The most distinctive residue at this site is a glutamate near the end of a target helix, which the starting antibody holds from both of its chains. The target is the ribonuclease E inhibitor RraB from Pseudoalteromonas carrageenovora, possibly a single domain of it; the binder is an antibody Fv. Every structure and every ranking here is a computer prediction, not a laboratory measurement.

Target sequence: MNPDLNSINNVFAKMDSNDWGISGDLKWGFFFFSSEKGYLDQIFLELKEHSYVVENIYQNENHEWILQVSKIEVLEPEKLYRRCLAFNQLAETYNAYFDGWDVGNSV

Starting design, VH and VL: VH: QVQLVQSGAEVKKPGSSVKVSCKASGGISDFLVLSWVRQAPGQGLEWMGGIFHLFDSINYAQKFQGRVTITADESTSTAYMELSSLRSEDTAVYYCARREGSESRGDLKEVWGQGTMVTVSS VL: QSVLTQPPSVSGAPGQRVTISCTGGNSNSGGPFVLHWYQQLPGAAPKLLIYGNNRRPSGVPDRFSGSQSGTSASLAITGLQADDEADYYCQSLVARLRVWFFGGGTQLTVL

Predicted starting complex, target first:
């Protein structure tokens, strides 16, 4: 993934204008993919100890494995940007790719 | 490009401590993983421990647990490794290494300091 | 405790292909284990050569390649050059503990 702080800032501004409560806890989702499920299992072992939960592990039509994890936390644009840089590195370490993030209400 | 500059060579007596610094040039830096690695003369590489910024954690190799302390000062962009209760077998070059993420997918960069020779002799 | 085993030395002539093995890797998940490879030229700090079993950092030529199968990994060097004469280390991570191990190193001699 190629994270862009300006794009993240724009998403936060849009969320704020729609009263998402961006200063509080939200459910942040993160997506990893690999040709081998075992690499994604190792990424989850790293994340499991830090309050991430698995939402789904599945194989798509192109035989790629996808790991979807989530964490309820307070993020700001710079923290999310740094998280994306770190997740790129985590994925590369385990022969995987970080695909991106999403956000939803925690409640 | 980030450069890591380490403190100068030190000569220490057995039973003392040494504190090696590792400063990132280029201002305040965000690192994702910073490691300390040593190499005794004519020997292989030995990982001592590291700072894992993503997890706010510091981890040590079992061999050094209780003797090594790794810290960082973000205001000066400087990391430190302190090794206590020095023995002659702690004579080695001590390296710091920092993993940089690329803003591009499929690239990983790692920068090493120049090394710090620590000699422990009576 | 994981122990990464490398041959102490390998040699080859200029232009040849050599391989350096690394065995004893382990993963916490039963999946493929993950290795990184380092080159250390005489008198220099180590340099990351291969990461994630088979990926190259920018600036590493494609005559260096990595592979992994079962409990073994290999670094392959094709088109061997005199300045490839160096020590080569594999490195593994224990994912949950975030502890890294180096192999004992392999001295490559170019004949």
């Amino acid at each position: 993934m190629n994270p862009d702080l300006n794009s993240i800032n724009n998403v936060f501004a849009k969320m704020d204008s729609n009263d998402w409560g961006i200063s509080g806890d939200l459910k942040w989702g993160f997506f990893f993919f690999s040709s081998e499920k075992g690499y994604l299992d190792q990424i989850f072992l790293e994340l499991k100890e830090h309050s991430y939960v698995v939402e789904n592990i599945y194989q798509n039509e192109n035989h790629e494995w996808i790991l979807q994890v989530s964490k309820i936390e307070v993020l700001e644009p710079e923290k999310l940007y740094r998280r994306c840089l770190a997740f790129n590195q985590l994925a590369e370490t385990y022969n995987a790719y970080f695909d991106g993030w999403d956000v939803g209400n925690s409640v | 490009q980030v450069q890591l500059v380490q403190s100068g060579a030190e000569v220490k007596k057995p039973g003392s401590s040494v504190k090696v610094s590792c400063k990132a040039s280029g201002g305040i830096s965000d690192f994702l993983v910073l490691s300390w690695v040593r190499q005794a003369p004519g020997q292989g590489l030995e990982w001592m421990g590291g700072i894992f910024h993503l997890f706010d954690s510091i981890n040590y190799a079992q061999k050094f647990q209780g003797r090594v302390t790794i810290t960082a000062d973000e205001s000066t962009s400087t990391a430190y490794m302190e090794l206590s209760s020095l023995r002659s077998e702690d004579t080695a070059v001590y390296y710091c290494a920092r993993r940089e993420g690329s803003e591009s997918r499929g690239d990983l960069k790692e920068v090493w300091g120049q090394g710090t020779m620590v000699t422990v002799s009576s | 405790q994981s122990v990464l085993t490398q041959p102490p030395s390998v040699s080859g002539a200029p232009g040849q292909r050599v391989t350096i093995s690394c065995t004893g890797g382990n993963s916490n998940s039963g999946g493929p284990f993950v290795l990184h490879w380092y080159q250390q030229l005489p008198g220099a700090a180590p340099k990351l050569l291969i990461y994630g079993n088979n990926r190259r950092p920018s600036g590493v030529p494609d005559r260096f390649s990595g592979s992994q199968s079962g409990t073994s990994a290999s670094l392959a060097i094709t088109g061997l050059q005199a300045d490839d004469e160096a020590d080569y280390y594999c490195q593994s991570l224990v994912a949950r503990l975030r502890v890294w191990f180096f192999g004992g190193g392999t001295q490559l001699t170019v004949l």

The glutamate is target Glu92. Numbering is sequential along each chain, and H: and L: mark the binder's heavy and light chains; residues without a prefix belong to the target. In the starting model, L:Arg55 forms a salt bridge with Glu92, L:Tyr51 hydrogen-bonds to it, and the backbone of H:Gly106 does the same. Around it lie two helical stretches, Gly38 to His50 and Tyr81 to Tyr94, with the N-terminal loop at one edge. H:Phe55 rests on Glu46, Leu47 and His50, while H:Glu103 hydrogen-bonds to Tyr81.

### Round 1: CDR-H3 and CDR-L1

The changes are H:Ser104→Thr/H:Gly106→Leu/L:Asn28→Trp/L:Ser29→Gly. Together they rank far worse, so the starting design remains the best design so far. H:Ser104 only grazes Asn2, L:Ser29 lies loosely by the Gly38–Leu45 helix, and L:Asn28 has no steady contact. H:Gly106 matters more, since its backbone bonds to Glu92. The variant's predicted pose is too uncertain to read, but leucine's bulk may crowd that close approach.

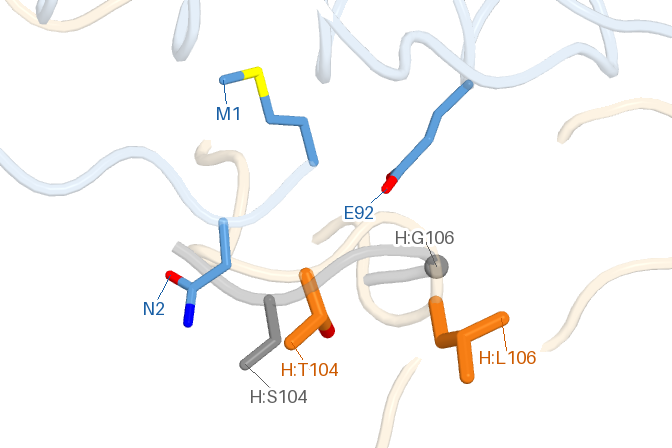
Close-up of H:Ser104→Thr/H:Gly106→Leu near target Met1, Asn2 and Glu92, with the old side chains in gray, the new ones in orange and the target in blue. Here and below, any dashes link polar atoms that lie close in one sampled model; a bond that most other predictions lack is treated as absent in the text.

### Round 2: CDR-L3

A single change, L:Arg96→Ser, ranks better and is carried forward. The arginine makes only slight contact with Glu49. The serine sits against Leu45, and its backbone hydrogen-bonds to Glu46; across the interface, the backbone of H:Phe55 also gains a bond to His50. The smaller side chain probably lets this part of the loop settle closer to the helix.

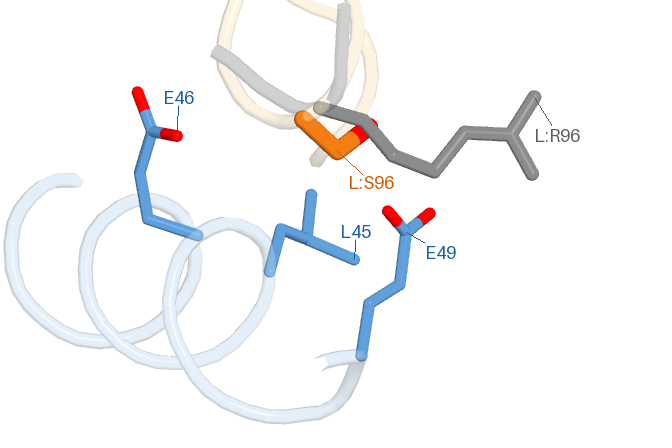
Close-up of L:Arg96→Ser near target Leu45, Glu46 and Glu49.

### Round 3: all three heavy loops and CDR-L1

Next come H:Leu54→Arg/H:Glu103→Ile/H:Gly106→Trp/L:Phe33→Trp. Predicted affinity falls far below that of the best design so far, which is kept. Before the changes, H:Leu54 covers Ala86 and Phe87, H:Glu103 bonds to Tyr81 and lies on Leu85, and H:Gly106 holds Glu92 through its backbone; L:Phe33 has no steady contact. No dependable pose emerges afterwards. One likely cost is at H:103, where isoleucine's side chain cannot hydrogen-bond to Tyr81.

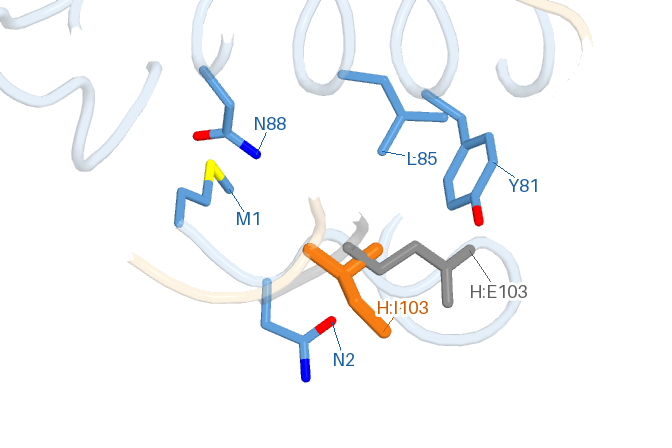
Close-up of H:Glu103→Ile near target Met1, Asn2, Tyr81, Leu85 and Asn88.

### Round 4: CDR-H3 and the light-chain loops

The set H:Gly101→Asp/L:Ser29→Pro/L:Gly52→Leu/L:Ser96→Asp is predicted to diminish binding greatly, and none of it is kept. H:Gly101 touches nothing steadily and L:Ser29 very little, but the backbone of L:Gly52 bonds to Asn95, and L:Ser96 sits on Leu45 beside Glu46. The new model is not reliable enough to show what replaces these contacts. An aspartate at L:96 would probably be repelled by the nearby Glu46 and Glu49.

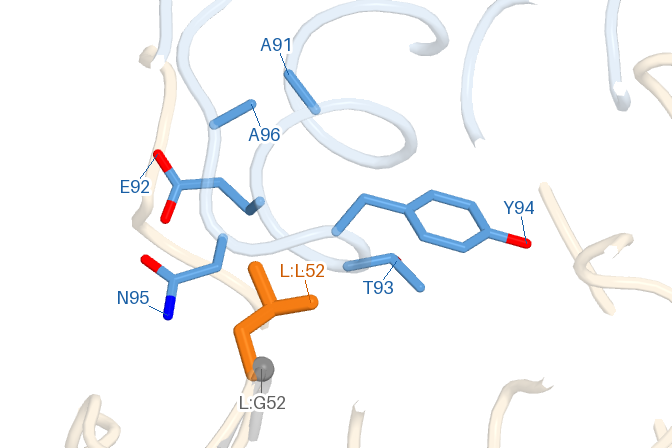
Close-up of L:Gly52→Leu, with the variant laid onto the earlier design's pose, near target Glu92, Tyr94 and Asn95.

### Round 5: CDR-L1 and CDR-L3

With L:Ser27→Ala/L:Ser29→Asn/L:Val34→Ala/L:Val94→Leu, the design ranks worse, and the best design so far stands. L:Val34 touches both Tyr39 and Tyr94; alanine keeps only Tyr94, perhaps because it offers less nonpolar surface. The other three positions lose what faint contacts they had. Elsewhere, the bonds from H:Phe55 to His50 and from L:Asn54 to Asn95 disappear, while H:Ser102 gains contact with Gln89 and L:His36 with Thr93. The four changes cannot be judged separately.

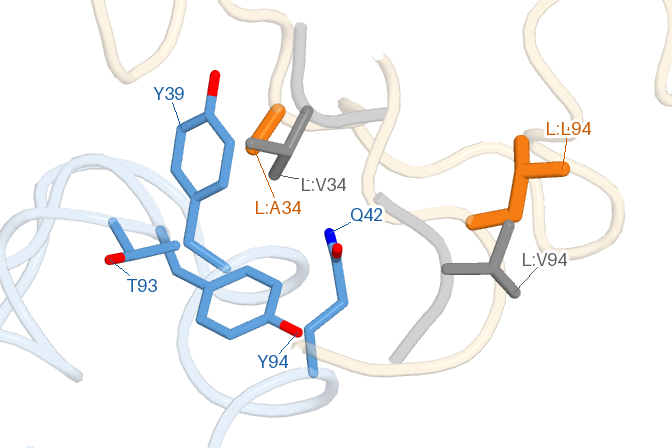
Close-up of L:Val34→Ala/L:Val94→Leu near target Tyr39, Gln42, Thr93 and Tyr94.

### Round 6: CDR-H2

H:Phe55→Tyr, made alone, leaves predicted affinity about where it was, and phenylalanine is retained. Both aromatic rings lie against Glu46, Leu47 and His50. Tyrosine adds a hydrogen bond to Glu46, but the backbone bond to His50 is lost, as is the one from L:Arg98 to the backbone of Glu46. The gain in polarity is probably offset by these losses.

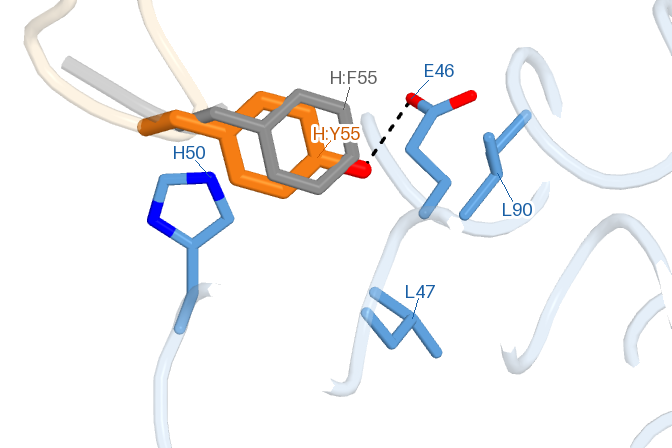
Close-up of H:Phe55→Tyr near target Glu46, Leu47, His50 and Leu90.

### Round 7: CDR-H3 and the light chain

H:Arg105→Ala/L:Pro32→Val/L:Tyr51→His/L:Gly52→Ser ranks far worse than the best design so far, which is unchanged. By this stage H:Arg105 pairs with Asp99 and lies on Tyr97. L:Pro32 covers Gly38 and Tyr39, L:Tyr51 bonds to Glu92, and the backbone of L:Gly52 bonds to Asn95. The variant's pose cannot be trusted in detail. Alanine's side chain can form neither a salt bridge nor a hydrogen bond, which may be part of the cost.

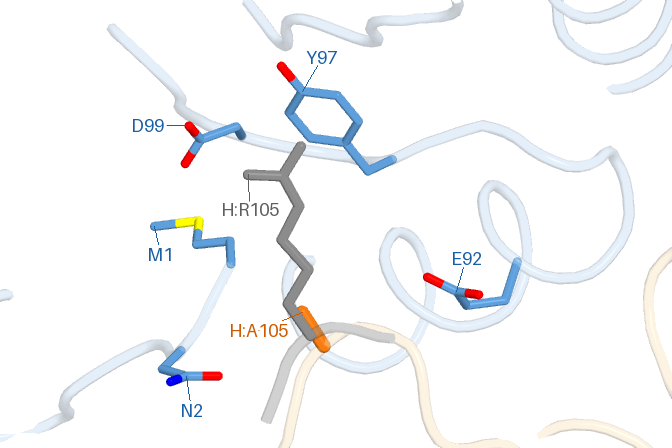
Close-up of H:Arg105→Ala near target Met1, Asn2, Glu92, Tyr97 and Asp99.

### Round 8: CDR-H2 and the light-chain loops

The combination H:Phe55→Arg/L:Pro32→Ser/L:Gly52→Leu/L:Ala95→Ile sends predicted affinity down sharply and is dropped. It alters the aromatic contact with Glu46, Leu47 and His50, the proline on Gly38 and Tyr39, the backbone bond to Asn95, and an alanine nestled among Gln42, Leu45, Glu46 and Tyr94. Again the model gives no firm binding mode. Arginine lacks the aromatic face that H:Phe55 offers, a plausible contributor among four.

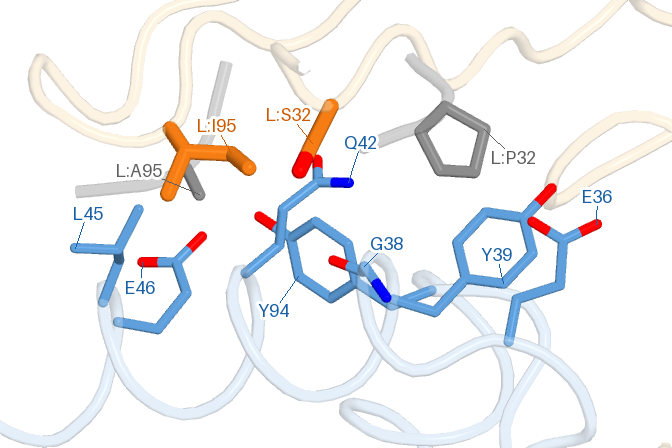
Close-up of L:Pro32→Ser/L:Ala95→Ile, with the variant laid onto the earlier design's pose, near target Gly38, Tyr39, Leu45, Glu46 and Tyr94.

### Round 9: CDR-H3

H:Arg99→Val on its own makes next to no difference to the ranking, so arginine stays. The arginine is only in light contact with Gln89 and Thr93; valine keeps a light touch on Gln89. The backbone bond from H:Phe55 to His50 is lost. Since the arginine's charge has no partner here, giving it up probably costs little.

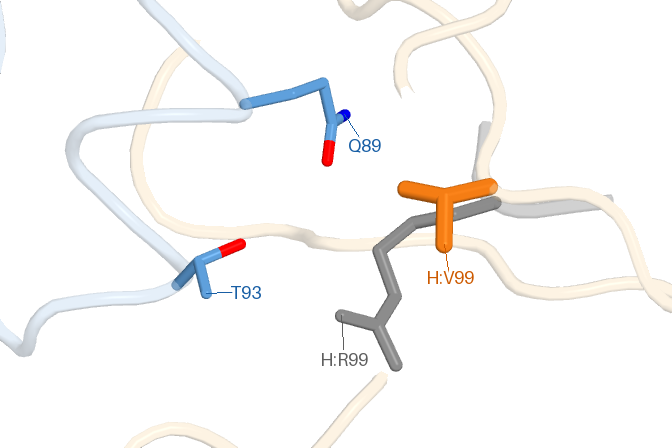
Close-up of H:Arg99→Val near target Gln89 and Thr93.

### Round 10: heavy loops and CDR-L1

H:Leu34→Val/H:Ser57→Thr/H:Gly101→Ala/L:Ser29→Thr is predicted to weaken binding severely, and the best design so far carries on. Some contacts look favorable: H:Thr57 bonds to His50, and H:Ala101 reaches Leu85. Yet H:Phe55 loses Glu46 and its bond to His50, and L:Gly52 loses its bond to Asn95. H:Val34 and L:Thr29 make no steady contact. The contacts do not show which change is responsible.

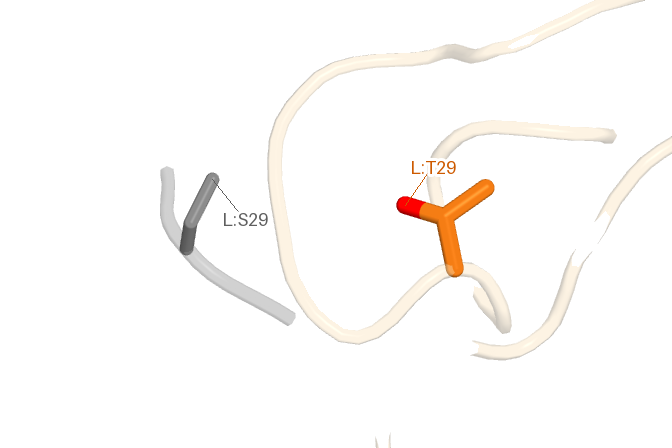
Close-up of L:Ser29→Thr, with the old binder laid onto the new pose and no target residue close enough to be drawn.

### Round 11: two heavy and two light positions

H:Phe55→Tyr/H:Arg99→Val/L:Gly31→Leu/L:Ala95→Pro ranks far better, and all four changes join the best design so far. H:Tyr55 gains its bond to Glu46, and H:Val99 now rests on Gln89. L:Leu31 covers Asp41, Gln42 and Leu45, where glycine made only slight contact; L:Pro95 keeps the alanine's neighbors. The first two changes are close to neutral alone, so the gain probably comes from the light-chain pair or from the combination. Leucine's added nonpolar surface is one likely source.

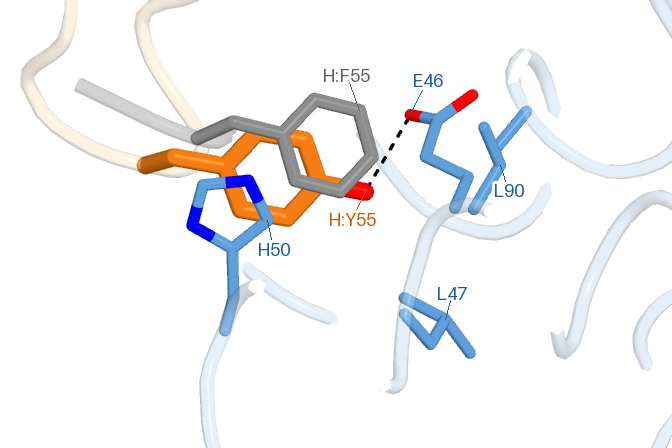
Close-up of H:Phe55→Tyr near target Glu46, Leu47, His50 and Leu90.

### Round 12: mostly the heavy chain

H:Phe31→Tyr/H:Ser57→Thr/H:Arg105→Ser/L:Val94→Asp is predicted to boost binding, and the whole set is carried forward. The clearest difference is at H:105: arginine's salt bridge with Asp99 and contact with Tyr97 give way to serine's hydrogen bonds to Asn88 and the backbone of Met1. A short polar side chain seems to suit this edge. H:Tyr31 and L:Asp94 have no steady contact and H:Thr57 hardly any, so their share is unknown.

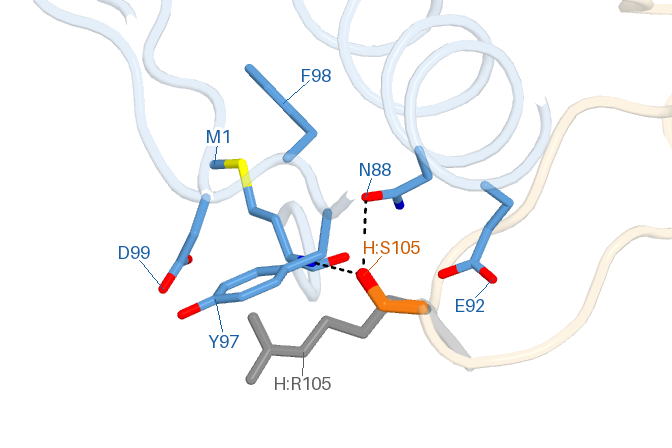
Close-up of H:Arg105→Ser near target Met1, Asn88, Tyr97 and Asp99.

### Round 13: CDR-H3 and CDR-L1

H:Ser104→Leu/H:Asp107→Thr/H:Lys109→Arg/L:Pro32→Tyr ranks far worse, leaving the best design so far in place. L:Tyr32 actually gains Tyr39 while keeping Gly38. In CDR-H3, however, the backbone bonds from H:107 and H:109 to Gln89 vanish, and H:Ser102 loses its contacts with Leu85, Asn88 and Gln89. Losing so many hydrogen bonds probably outweighs the extra aromatic contact, though no single change can be blamed.

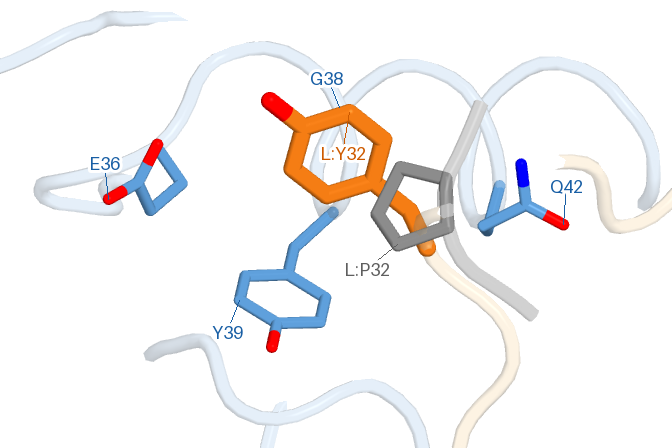
Close-up of L:Pro32→Tyr near target Glu36, Gly38, Tyr39 and Gln42.

### Round 14: both chains

For H:Asp30→Pro/H:Ser104→Asp/L:Gly52→Leu/L:Arg98→Tyr, predicted affinity falls steeply, and the set is discarded. In the best design so far, H:Asp30 forms a salt bridge with Arg82, L:Arg98 bonds to His50, and the backbone of L:Gly52 holds Asn95; H:Ser104 makes only light contacts. The variant's placement is unclear. Proline carries no charge to pair with Arg82, a probable loss among several.

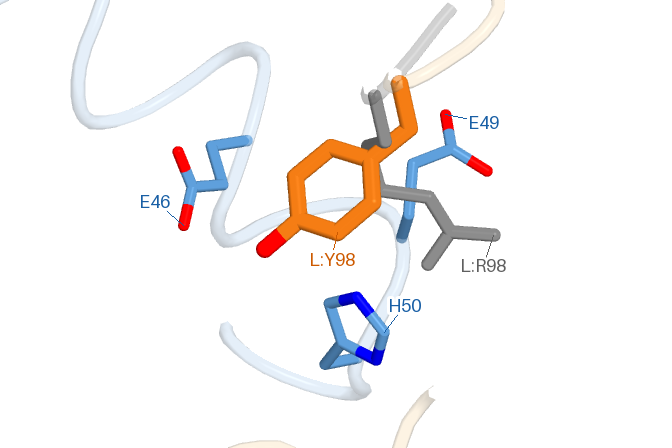
Close-up of L:Arg98→Tyr, with the variant laid onto the earlier design's pose, near target Glu46, Glu49 and His50.

### Round 15: CDR-H3

H:Gly106→Arg, tested alone, ranks worse and is not kept. The backbone bond to Glu92 survives, and arginine adds a hydrogen bond and contact with Tyr97. L:Arg55 even regains its salt bridge with Glu92. Against this, H:Glu103 loses its backbone bond to Asn2, and H:Ser105 loses Met1 and Asn88. The large side chain probably disturbs its neighbors more than its new contacts repay.

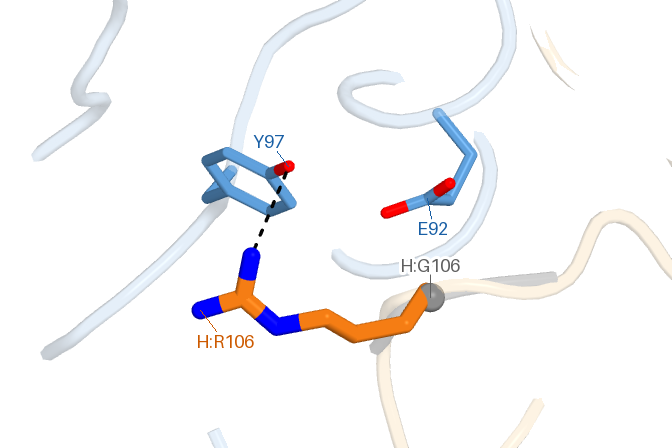
Close-up of H:Gly106→Arg near target Glu92 and Tyr97.

### Round 16: heavy loops and CDR-L2

H:Asp30→Gln/H:Tyr55→Ser/H:Ser102→Tyr/L:Gly52→Tyr is predicted to diminish binding greatly, and the best design so far holds. The residues replaced include the partner of Arg82, the aromatic ring on Leu47 and His50, a serine bonded through its backbone to Leu85 and Asn88, and the glycine at Asn95. No clear pose follows. Serine at H:55 is too small to replace tyrosine's aromatic contact, which may explain part of the drop.

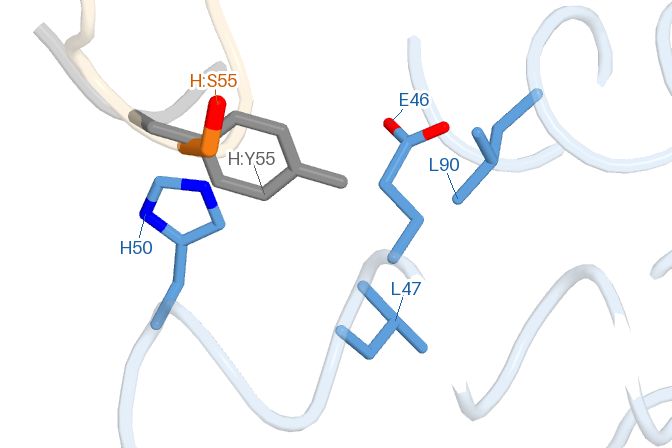
Close-up of H:Tyr55→Ser, with the variant laid onto the earlier design's pose, near target Glu46, Leu47, His50 and Leu90.

### Round 17: CDR-H3 and the light chain

H:Gly106→Lys/L:Arg55→Asn/L:Pro95→Val/L:Arg98→His ranks far worse and is set aside. H:Lys106 keeps the backbone bond to Glu92. L:Asn55, with its shorter side chain, probably cannot hold Asn95 as arginine does. L:Val95 loses Glu46, L:His98 trades His50 for Glu46, and H:Ser102 loses its bonds to Leu85 and Asn88. The separate costs cannot be divided.

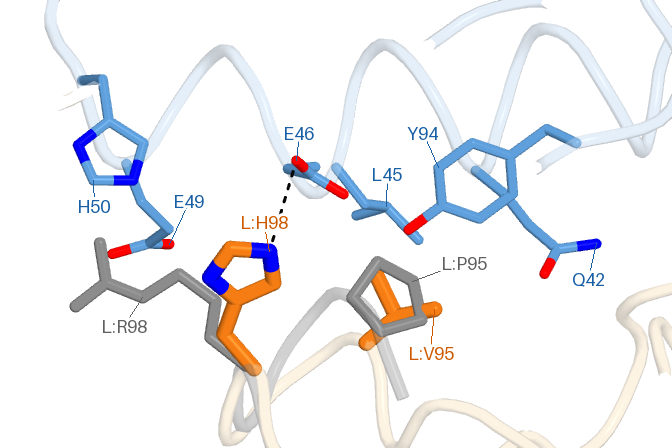
Close-up of L:Pro95→Val/L:Arg98→His near target Leu45, Glu46, His50 and Tyr94.

### The final design and what the target wants

The best design overall is the one reached in Round 12, which ranks far better than the start. It carries H:Phe31→Tyr/H:Phe55→Tyr/H:Ser57→Thr/H:Arg99→Val/H:Arg105→Ser and L:Gly31→Leu/L:Val94→Asp/L:Ala95→Pro/L:Arg96→Ser.

Final design, VH and VL: VH: QVQLVQSGAEVKKPGSSVKVSCKASGGISDYLVLSWVRQAPGQGLEWMGGIFHLYDTINYAQKFQGRVTITADESTSTAYMELSSLRSEDTAVYYCARVEGSESSGDLKEVWGQGTMVTVSS VL: QSVLTQPPSVSGAPGQRVTISCTGGNSNSGLPFVLHWYQQLPGAAPKLLIYGNNRRPSGVPDRFSGSQSGTSASLAITGLQADDEADYYCQSLDPSLRVWFFGGGTQLTVL

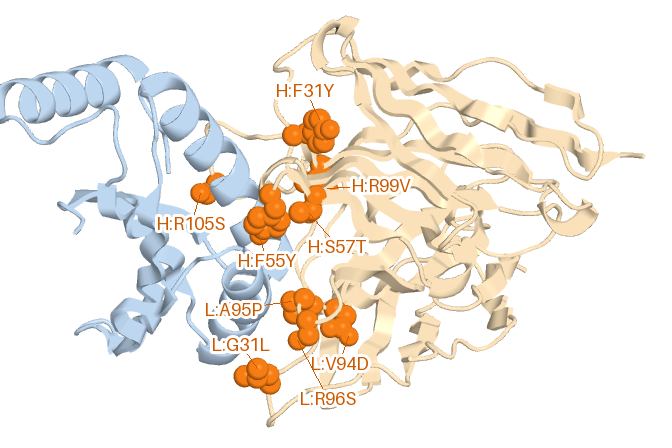
The whole final complex, with the target in pale blue, the binder in pale orange and the side chains that differ from the start as orange spheres.

The predictions favor a binder that covers the Gly38–His50 helix with fitted, mostly nonpolar or aromatic side chains. H:55 wants an aromatic residue, with tyrosine and phenylalanine nearly equal when compared directly. L:31 appears to favor leucine and L:95 proline, though the two arrive together. L:96 wants a small serine: this is the clearest single gain, while aspartate there appears only in a set that fails.

Along the second helix and the N-terminal loop, hydrogen bonding carries more of the interface. H:Ser102, H:Gly106, H:Asp107 and H:Lys109 bind through their backbones, so the loop's shape matters as much as its side chains. Glycine is favored at H:106; arginine alone is worse, and every larger residue tried there loses ground. Serine suits H:105 in the company of other changes. Keeping H:Asp30 opposite Arg82, H:Glu103 on Tyr81 and L:Tyr51 on Glu92 looks prudent, as does keeping L:Gly52, L:Arg55 and L:Arg98 near Asn95 and His50, although their replacements were tested only in groups.

What to avoid, on these predictions, is bulk at H:106, negative charge at L:96 beside Glu46 and Glu49, and several simultaneous changes to residues already in contact. A new contact is not enough if it costs the hydrogen bonds around it.